Sequence changes in a minibinder against a SIR2-like domain-containing protein

The target was a SIR2-like domain-containing protein from Bacillota, possibly a single domain of it. Its sequence was: MRMTQEIWNKIINSEMLLIGIGTQLSVKEDNEKQIDEVYDTLAKLAKGRNCFVITSNTDQKLLDGRISKFLTAAPKVEGQEKQWEAYMNWLSCSLTHELTILELGEGFADPMVMRWPFEKVLSMHQKATLIRVHPMLYQVPADLNGRGIGVKENCIQFVKEIAEQLSHE

The site lay mainly on two helical stretches of the target, Glu81 to Leu95 and Pro111 to Met124, and on nearby loops. It offered aromatic and aliphatic surface at Trp84, Met88, Met112 and Trp116, alongside charged residues such as Glu85, Glu119 and Lys120.

The starting binder was a 78-residue helical protein: MSERARYLMKASEKVAAYASPSDSDLLAELFSKDKEMADLMEEMEEDPGDEEVQEEMREVFYDIFDIRLEIYMRKRRR

Backbone model:
């Protein structure tokens, strides 16, 4: 288990939480049940909080109603213009608040949706922490204010650890 | 045009949709940075492992992000 108490405290106690759902959580024939469980856990984590969820995926799984459409964005899917505007508004409001960014399983195939924007937010934000979960590409650039935490772990397993923590709340 | 370049241009077009005439210089800079990024993407396609090009792309995208955010913050202050 790669979840530490420090990492969990950053996730559960932040004023604002931004969750990025990356390509490793894309729905495929052999993983749909696991991905459903991931989304259920993330919806539970987000409930009752100031939390926004964004994805680079095009499988539309984020758009199935489990999380409010006013707090989700899938900018590579057609018709997401209002969600993108909601994301930009939410993100701009975060600049004066404590923010935790949880990036789950995003690689370098298309870094302009989450990977680079999250790094830029970390670099310009005075109260942000970036938690980047990836089995191989977990590194956070050294020039990012020292508030990046790379977690070398499979992101489905990391979300299972979130589910375990939520069961103790 | 690559899918990544198309996404970049689409995101900048969304920003332009709520910009005001007073943002015209920022918009011109934004689209100039979009062009620079598109050229870098072509270089990356020819040599995907070029770390120098990857780093330059990251820096150009940071500039794009700054411009997009500034235009949005100006919209909110209006």

Its first helix lay against the target's Pro75 loop and Trp84, its third ran from Trp116 to Ser92, and Met41 of its second touched the target's Met112. All structures and outcomes here were computed, with each change's effect inferred from a predicted complex rather than measured. Each trial was compared with the baseline, the best design up to that point.

Introduced into the binder's first helix, Ala11Gln compromised the predicted affinity. The alanine had made no steady contact with the target. The glutamine variant could not be placed reliably, so the contacts offered no explanation, and the starting design remained the baseline.

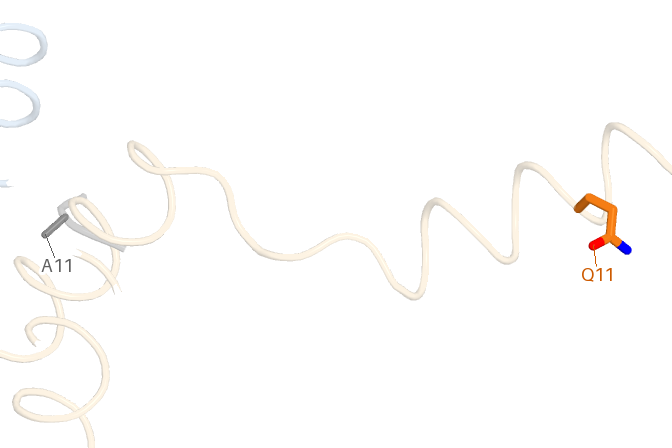
Ala11Gln overlaid on the earlier pose, with the old side chain gray and the new one orange; target residues, blue in these close-ups, are too distant to appear. These views use one predicted model apiece and draw its polar contacts as dashes; the description keeps to bonds found in a majority of the models.

After Tyr62Gly, in the third helix, the binder was predicted to bind more loosely. The tyrosine had packed against the target's Trp116, Glu119 and Lys120 and hydrogen-bonded to Glu119. The variant had no dependable pose and was dropped. Glycine has neither ring nor hydroxyl and tends to destabilize helices, and any of these could have contributed.

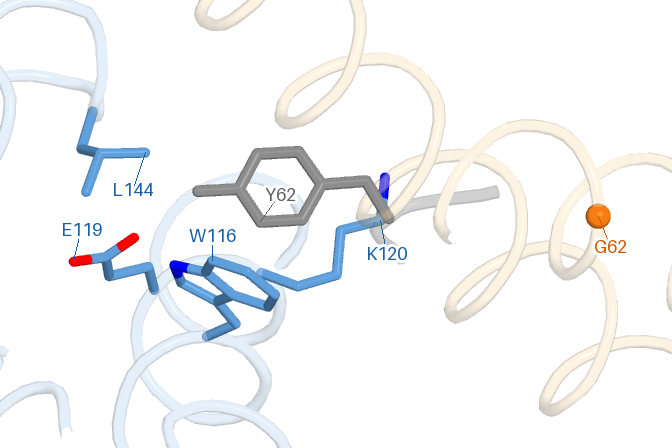
Tyr62Gly overlaid on the earlier pose, with target Trp116, Glu119, Lys120 and Leu144.

Arg58Tyr appeared detrimental to predicted binding. The arginine, one turn from Tyr62, had rested on the target's Trp116, where a long cationic side chain can lie along the indole ring. With tyrosine, the binder's placement became uncertain, suggesting that an aromatic ring was no substitute. Arginine stayed.

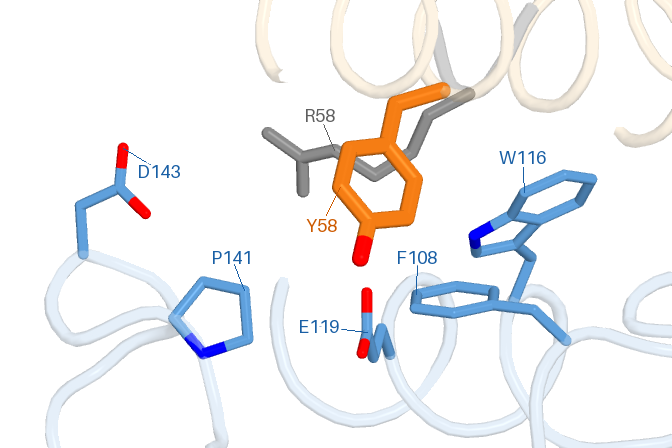
Arg58Tyr with target Phe108, Trp116, Glu119, Pro141 and Asp143.

With Arg58Gln, the binder was expected to bind the target less readily. Glutamine is flexible and polar, but shorter than arginine and uncharged, and it gave no trustworthy pose to replace the one with arginine on Trp116. Reach or charge may have mattered, and the baseline was unchanged.

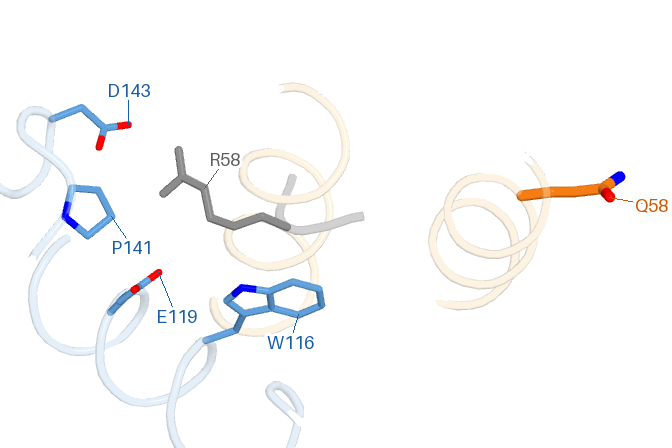
Arg58Gln overlaid on the earlier pose, with target Trp116, Glu119, Pro141 and Asp143.

Introduced near the end of the third helix, Arg76Asn greatly improved the predicted affinity. Both side chains hydrogen-bonded to the target's Ser92, so the contacts changed elsewhere. The binder's Phe65, Asp66 and Leu69 gained packing against the target's Met88, Lys120 and Leu91, respectively. Leu8 lost the target's Met112, Phe65 lost Val121, and Tyr72 lost its hydrogen bond to Asn89. The shorter side chain may have let the helix settle more favorably while still reaching the serine. This design became the baseline.

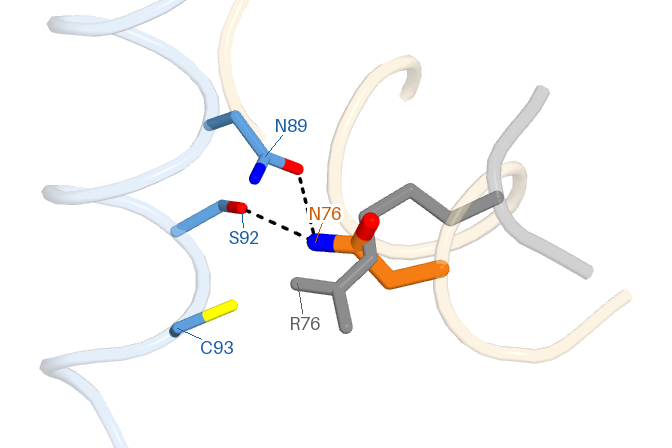
Arg76Asn with target Asn89, Ser92 and Cys93.

After Ala11Gln was tried again, now alongside Asn76, the binder was predicted to bind tighter. In this baseline the alanine only grazed the target's Trp84, whereas glutamine packed against it and formed a hydrogen bond with it. The binder's Tyr62 also picked up the target's Leu144. The same change had been unfavorable with Arg76, so its value probably depended on how the binder was seated. Gln11 was carried forward.

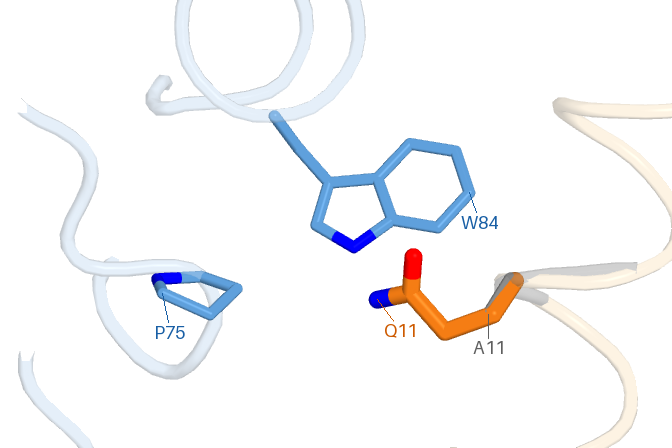
Ala11Gln with target Pro75 and Trp84.

Arg4His appeared strongly detrimental to predicted binding. From the start of the first helix, the arginine had hydrogen-bonded to the backbone of the target's Ala109. Histidine is shorter and mostly uncharged, and probably could not reach that loop. No reliable complex emerged, and the change was discarded.

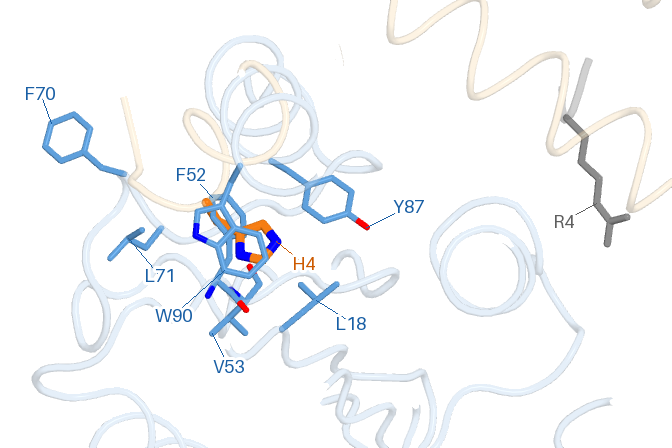
Arg4His overlaid on the earlier pose, with target residues including Phe52, Phe70, Tyr87 and Trp90.

With Arg58Ile, the binder was expected to bind the target far less readily. The arginine had still been lying against the target's Trp116, and the isoleucine variant found no convincing position. A short, branched hydrophobic side chain apparently served no better than tyrosine or glutamine had, so the baseline stood.

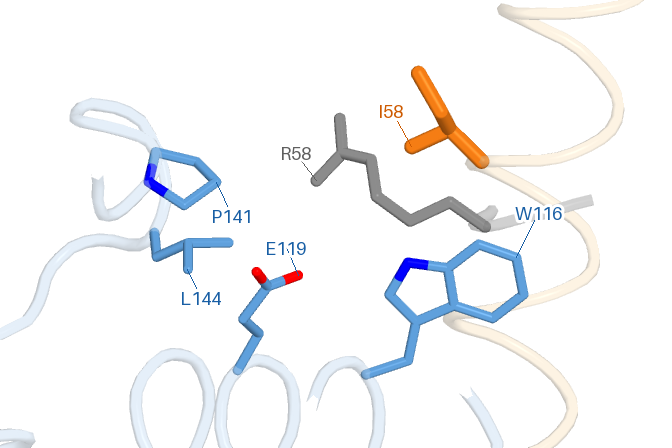
Arg58Ile overlaid on the earlier pose, with target Trp116, Glu119, Pro141 and Leu144.

Introduced into the first helix, Tyr7Arg severely compromised the predicted affinity. The tyrosine had packed against the target's Lys76, whereas the arginine variant could not be docked with confidence. Replacing a flat ring with a positive charge beside a lysine plausibly cost packing and added repulsion. Tyrosine was retained.

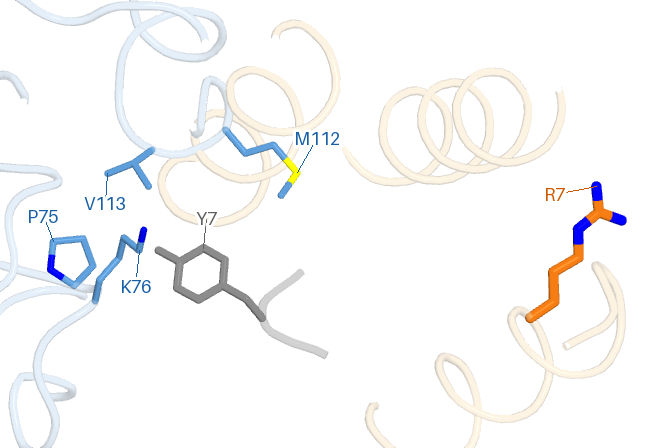
Tyr7Arg overlaid on the earlier pose, with target Pro75, Lys76, Met112 and Val113.

After Phe61Trp, in the third helix, the binder was predicted to bind more loosely. Tryptophan kept the phenylalanine's contacts with the target's Met112, Trp116 and Pro117 and added a hydrogen bond to the Met112 backbone. Elsewhere, the binder's Phe65 gained Val121 and Leu69 traded Met88 for Leu95, while Gln11 lost its packing on Trp84 and Tyr62 lost Leu144. The larger ring seemed to shift the binder at a cost that the new bond did not repay, and it was not kept.

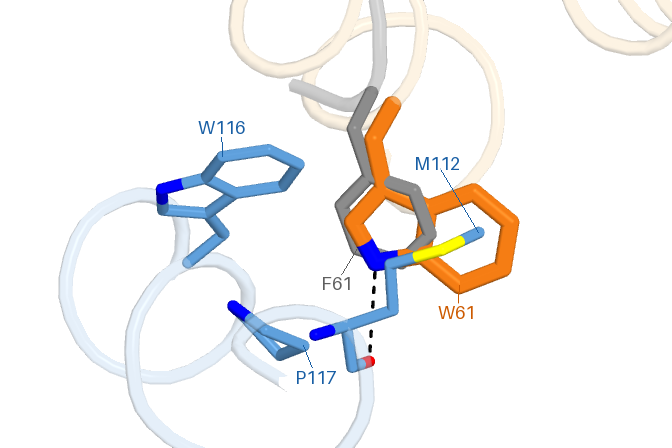
Phe61Trp with target Met112, Trp116 and Pro117.

Arg58Tyr, repeated with Asn76 and Gln11 in place, appeared strongly detrimental to predicted binding. Once more, a pose with arginine on the target's Trp116 gave way to an uncertain one. The preference for arginine thus held in both backgrounds, and the baseline kept it.

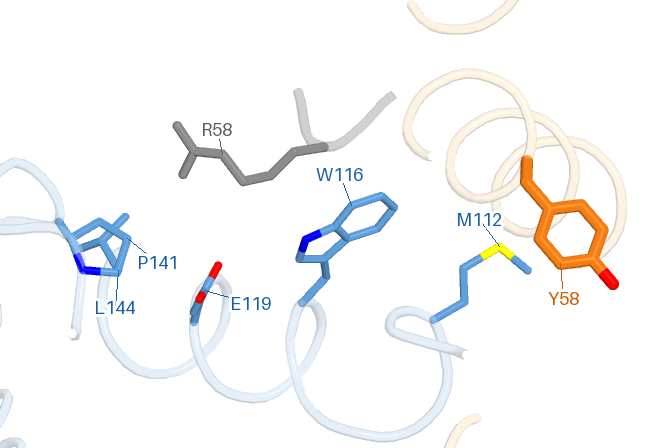
Arg58Tyr overlaid on the earlier pose, with target Met112, Trp116, Glu119, Pro141 and Leu144.

With Gln11Ser, the binder was expected to bind the target far less readily. Glutamine had both packed against and hydrogen-bonded to the target's Trp84, while serine left the complex without a dependable pose. Serine can also form hydrogen bonds but, like alanine, was probably too short to engage the ring. Gln11 remained.

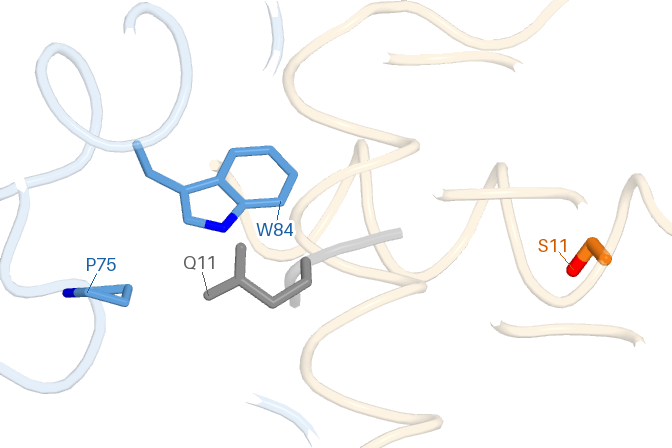
Gln11Ser overlaid on the earlier pose, with target Pro75 and Trp84.

Introduced into the third helix, Arg68Met improved the predicted affinity. The arginine had only brushed the target's Met88, whereas methionine packed against Trp84. The binder's Arg4 and Tyr7 also gained packing on Met112, and Lys10 formed a hydrogen bond to the Pro75 backbone, although Tyr62 lost Leu144. A flexible, nonpolar side chain probably suited this hydrophobic patch better than a charged one. This design became the baseline.

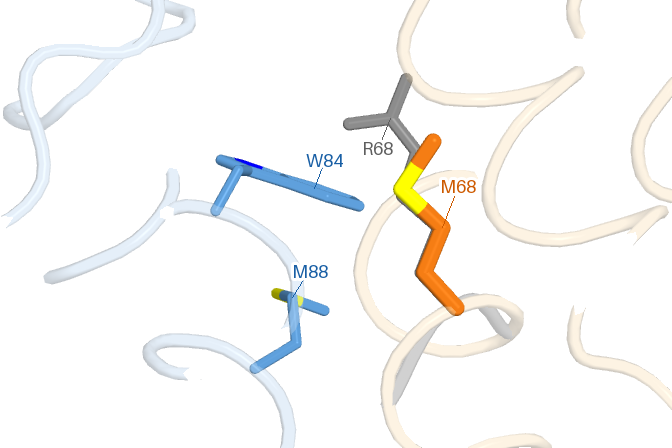
Arg68Met with target Trp84 and Met88.

After Lys14Ile, in the first helix, the binder was predicted to bind much more loosely. Lysine had laid its chain against the target's Trp84 and Glu85 and formed a salt bridge with Glu85. The variant adopted a different pose, with isoleucine against Trp116. Losing the charge pair may have released the original arrangement, and the change was dropped.

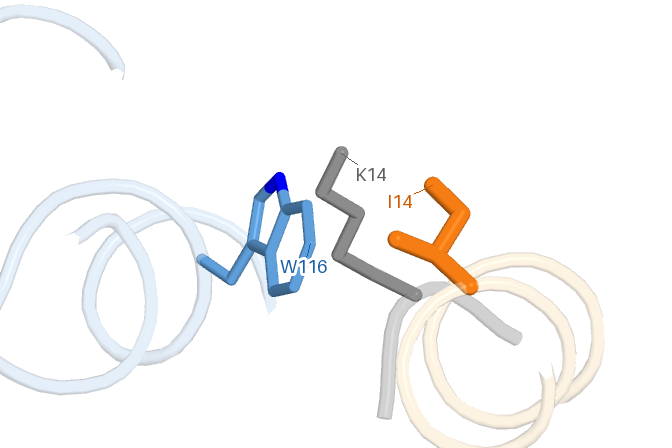
Lys14Ile with target Trp116, the old binder overlaid on the new pose.

Gln54Ala, in the third helix, appeared strongly detrimental to predicted binding. Both residues made only glancing contact with the target's Trp116, so the local contacts did not explain the result. The losses were on the first helix, where Lys10 gave up its bond to the Pro75 backbone and Lys14 lost both its packing and its salt bridge with Glu85. Glutamine stayed.

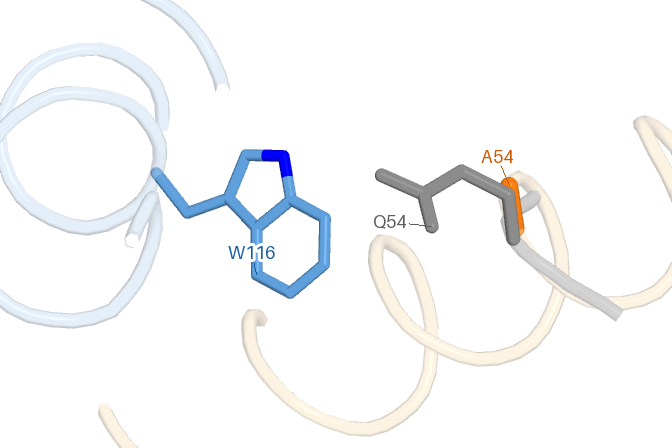
Gln54Ala with target Trp116.

With Phe65Thr, the binder was expected to bind the target far less readily. From the middle of the third helix, phenylalanine had spanned the target's Met88, Leu91, Pro117 and Lys120, linking the site's two helical stretches. Threonine touched only Met88, and the pose changed. The small polar residue probably could not fill that largely hydrophobic space, so the baseline stood.

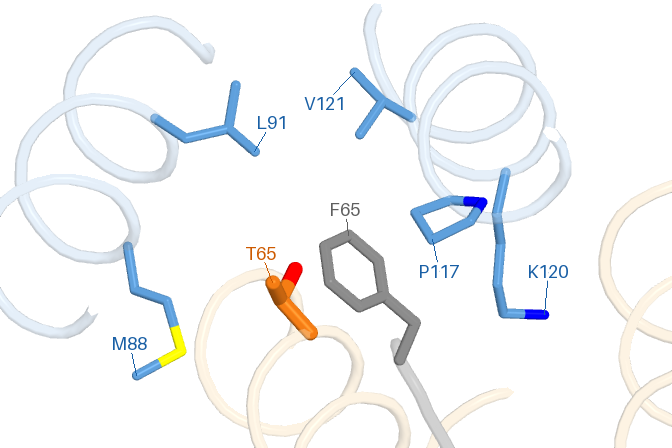
Phe65Thr with target Met88, Leu91, Pro117, Lys120 and Val121.

Introduced near the binder's N terminus, Glu3Asn left the predicted affinity about the same. Glutamate had just skimmed the target's Lys76, and asparagine made no lasting contact, consistent with a peripheral position. The modelled pose did change, however, for reasons the contacts did not reveal. The change was not adopted.

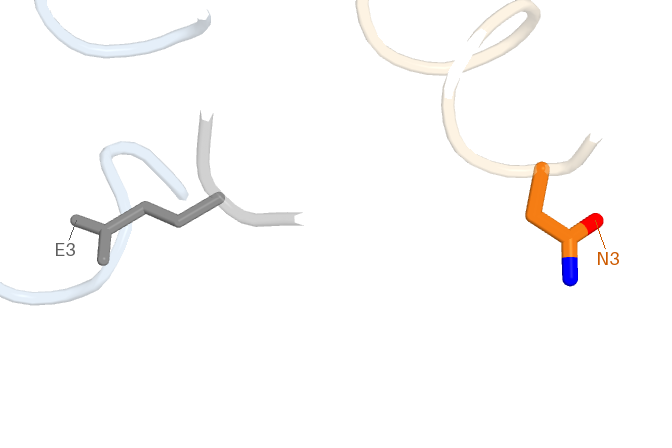
Glu3Asn, the old binder overlaid on the new pose, with no target residue near enough to appear.

The best design carried Arg76Asn, Ala11Gln and Arg68Met. It had a confidently modelled interface and was predicted to bind far better than the starting design. Its sequence was: MSERARYLMKQSEKVAAYASPSDSDLLAELFSKDKEMADLMEEMEEDPGDEEVQEEMREVFYDIFDIMLEIYMRKNRR

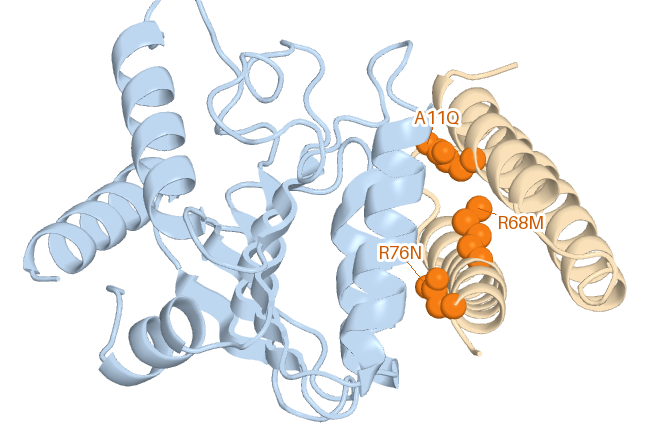
The final complex, with the target pale blue, the binder pale orange and side chains that differ from the start as orange spheres.

Overall, the predictions favored a binder with an aromatic core on its third helix: Phe61 against the target's Met112, Trp116 and Pro117, Tyr62 against Trp116, Glu119 and Lys120, and Phe65 across Met88, Leu91 and Pro117. Arg58 was preferred on Trp116 over every replacement tried. The target's Trp84 suited long, uncharged side chains at binder positions 11 and 68, though Gln11 helped only once the short, polar Asn76 faced Ser92. On the first helix, the predictions favored Arg4 reaching the Ala109 backbone, an aromatic Tyr7 beside Lys76, and a positive Lys14 paired with Glu85.

The changes to avoid were shrinking positions 62 or 65, enlarging position 61 to tryptophan, placing a positive charge at position 7, and shortening the long side chains at 4, 11, 14 or 58. Gln54 was also worth keeping despite its slight contact, since neither a sparse contact nor an added hydrogen bond was, on its own, a reliable guide to predicted binding.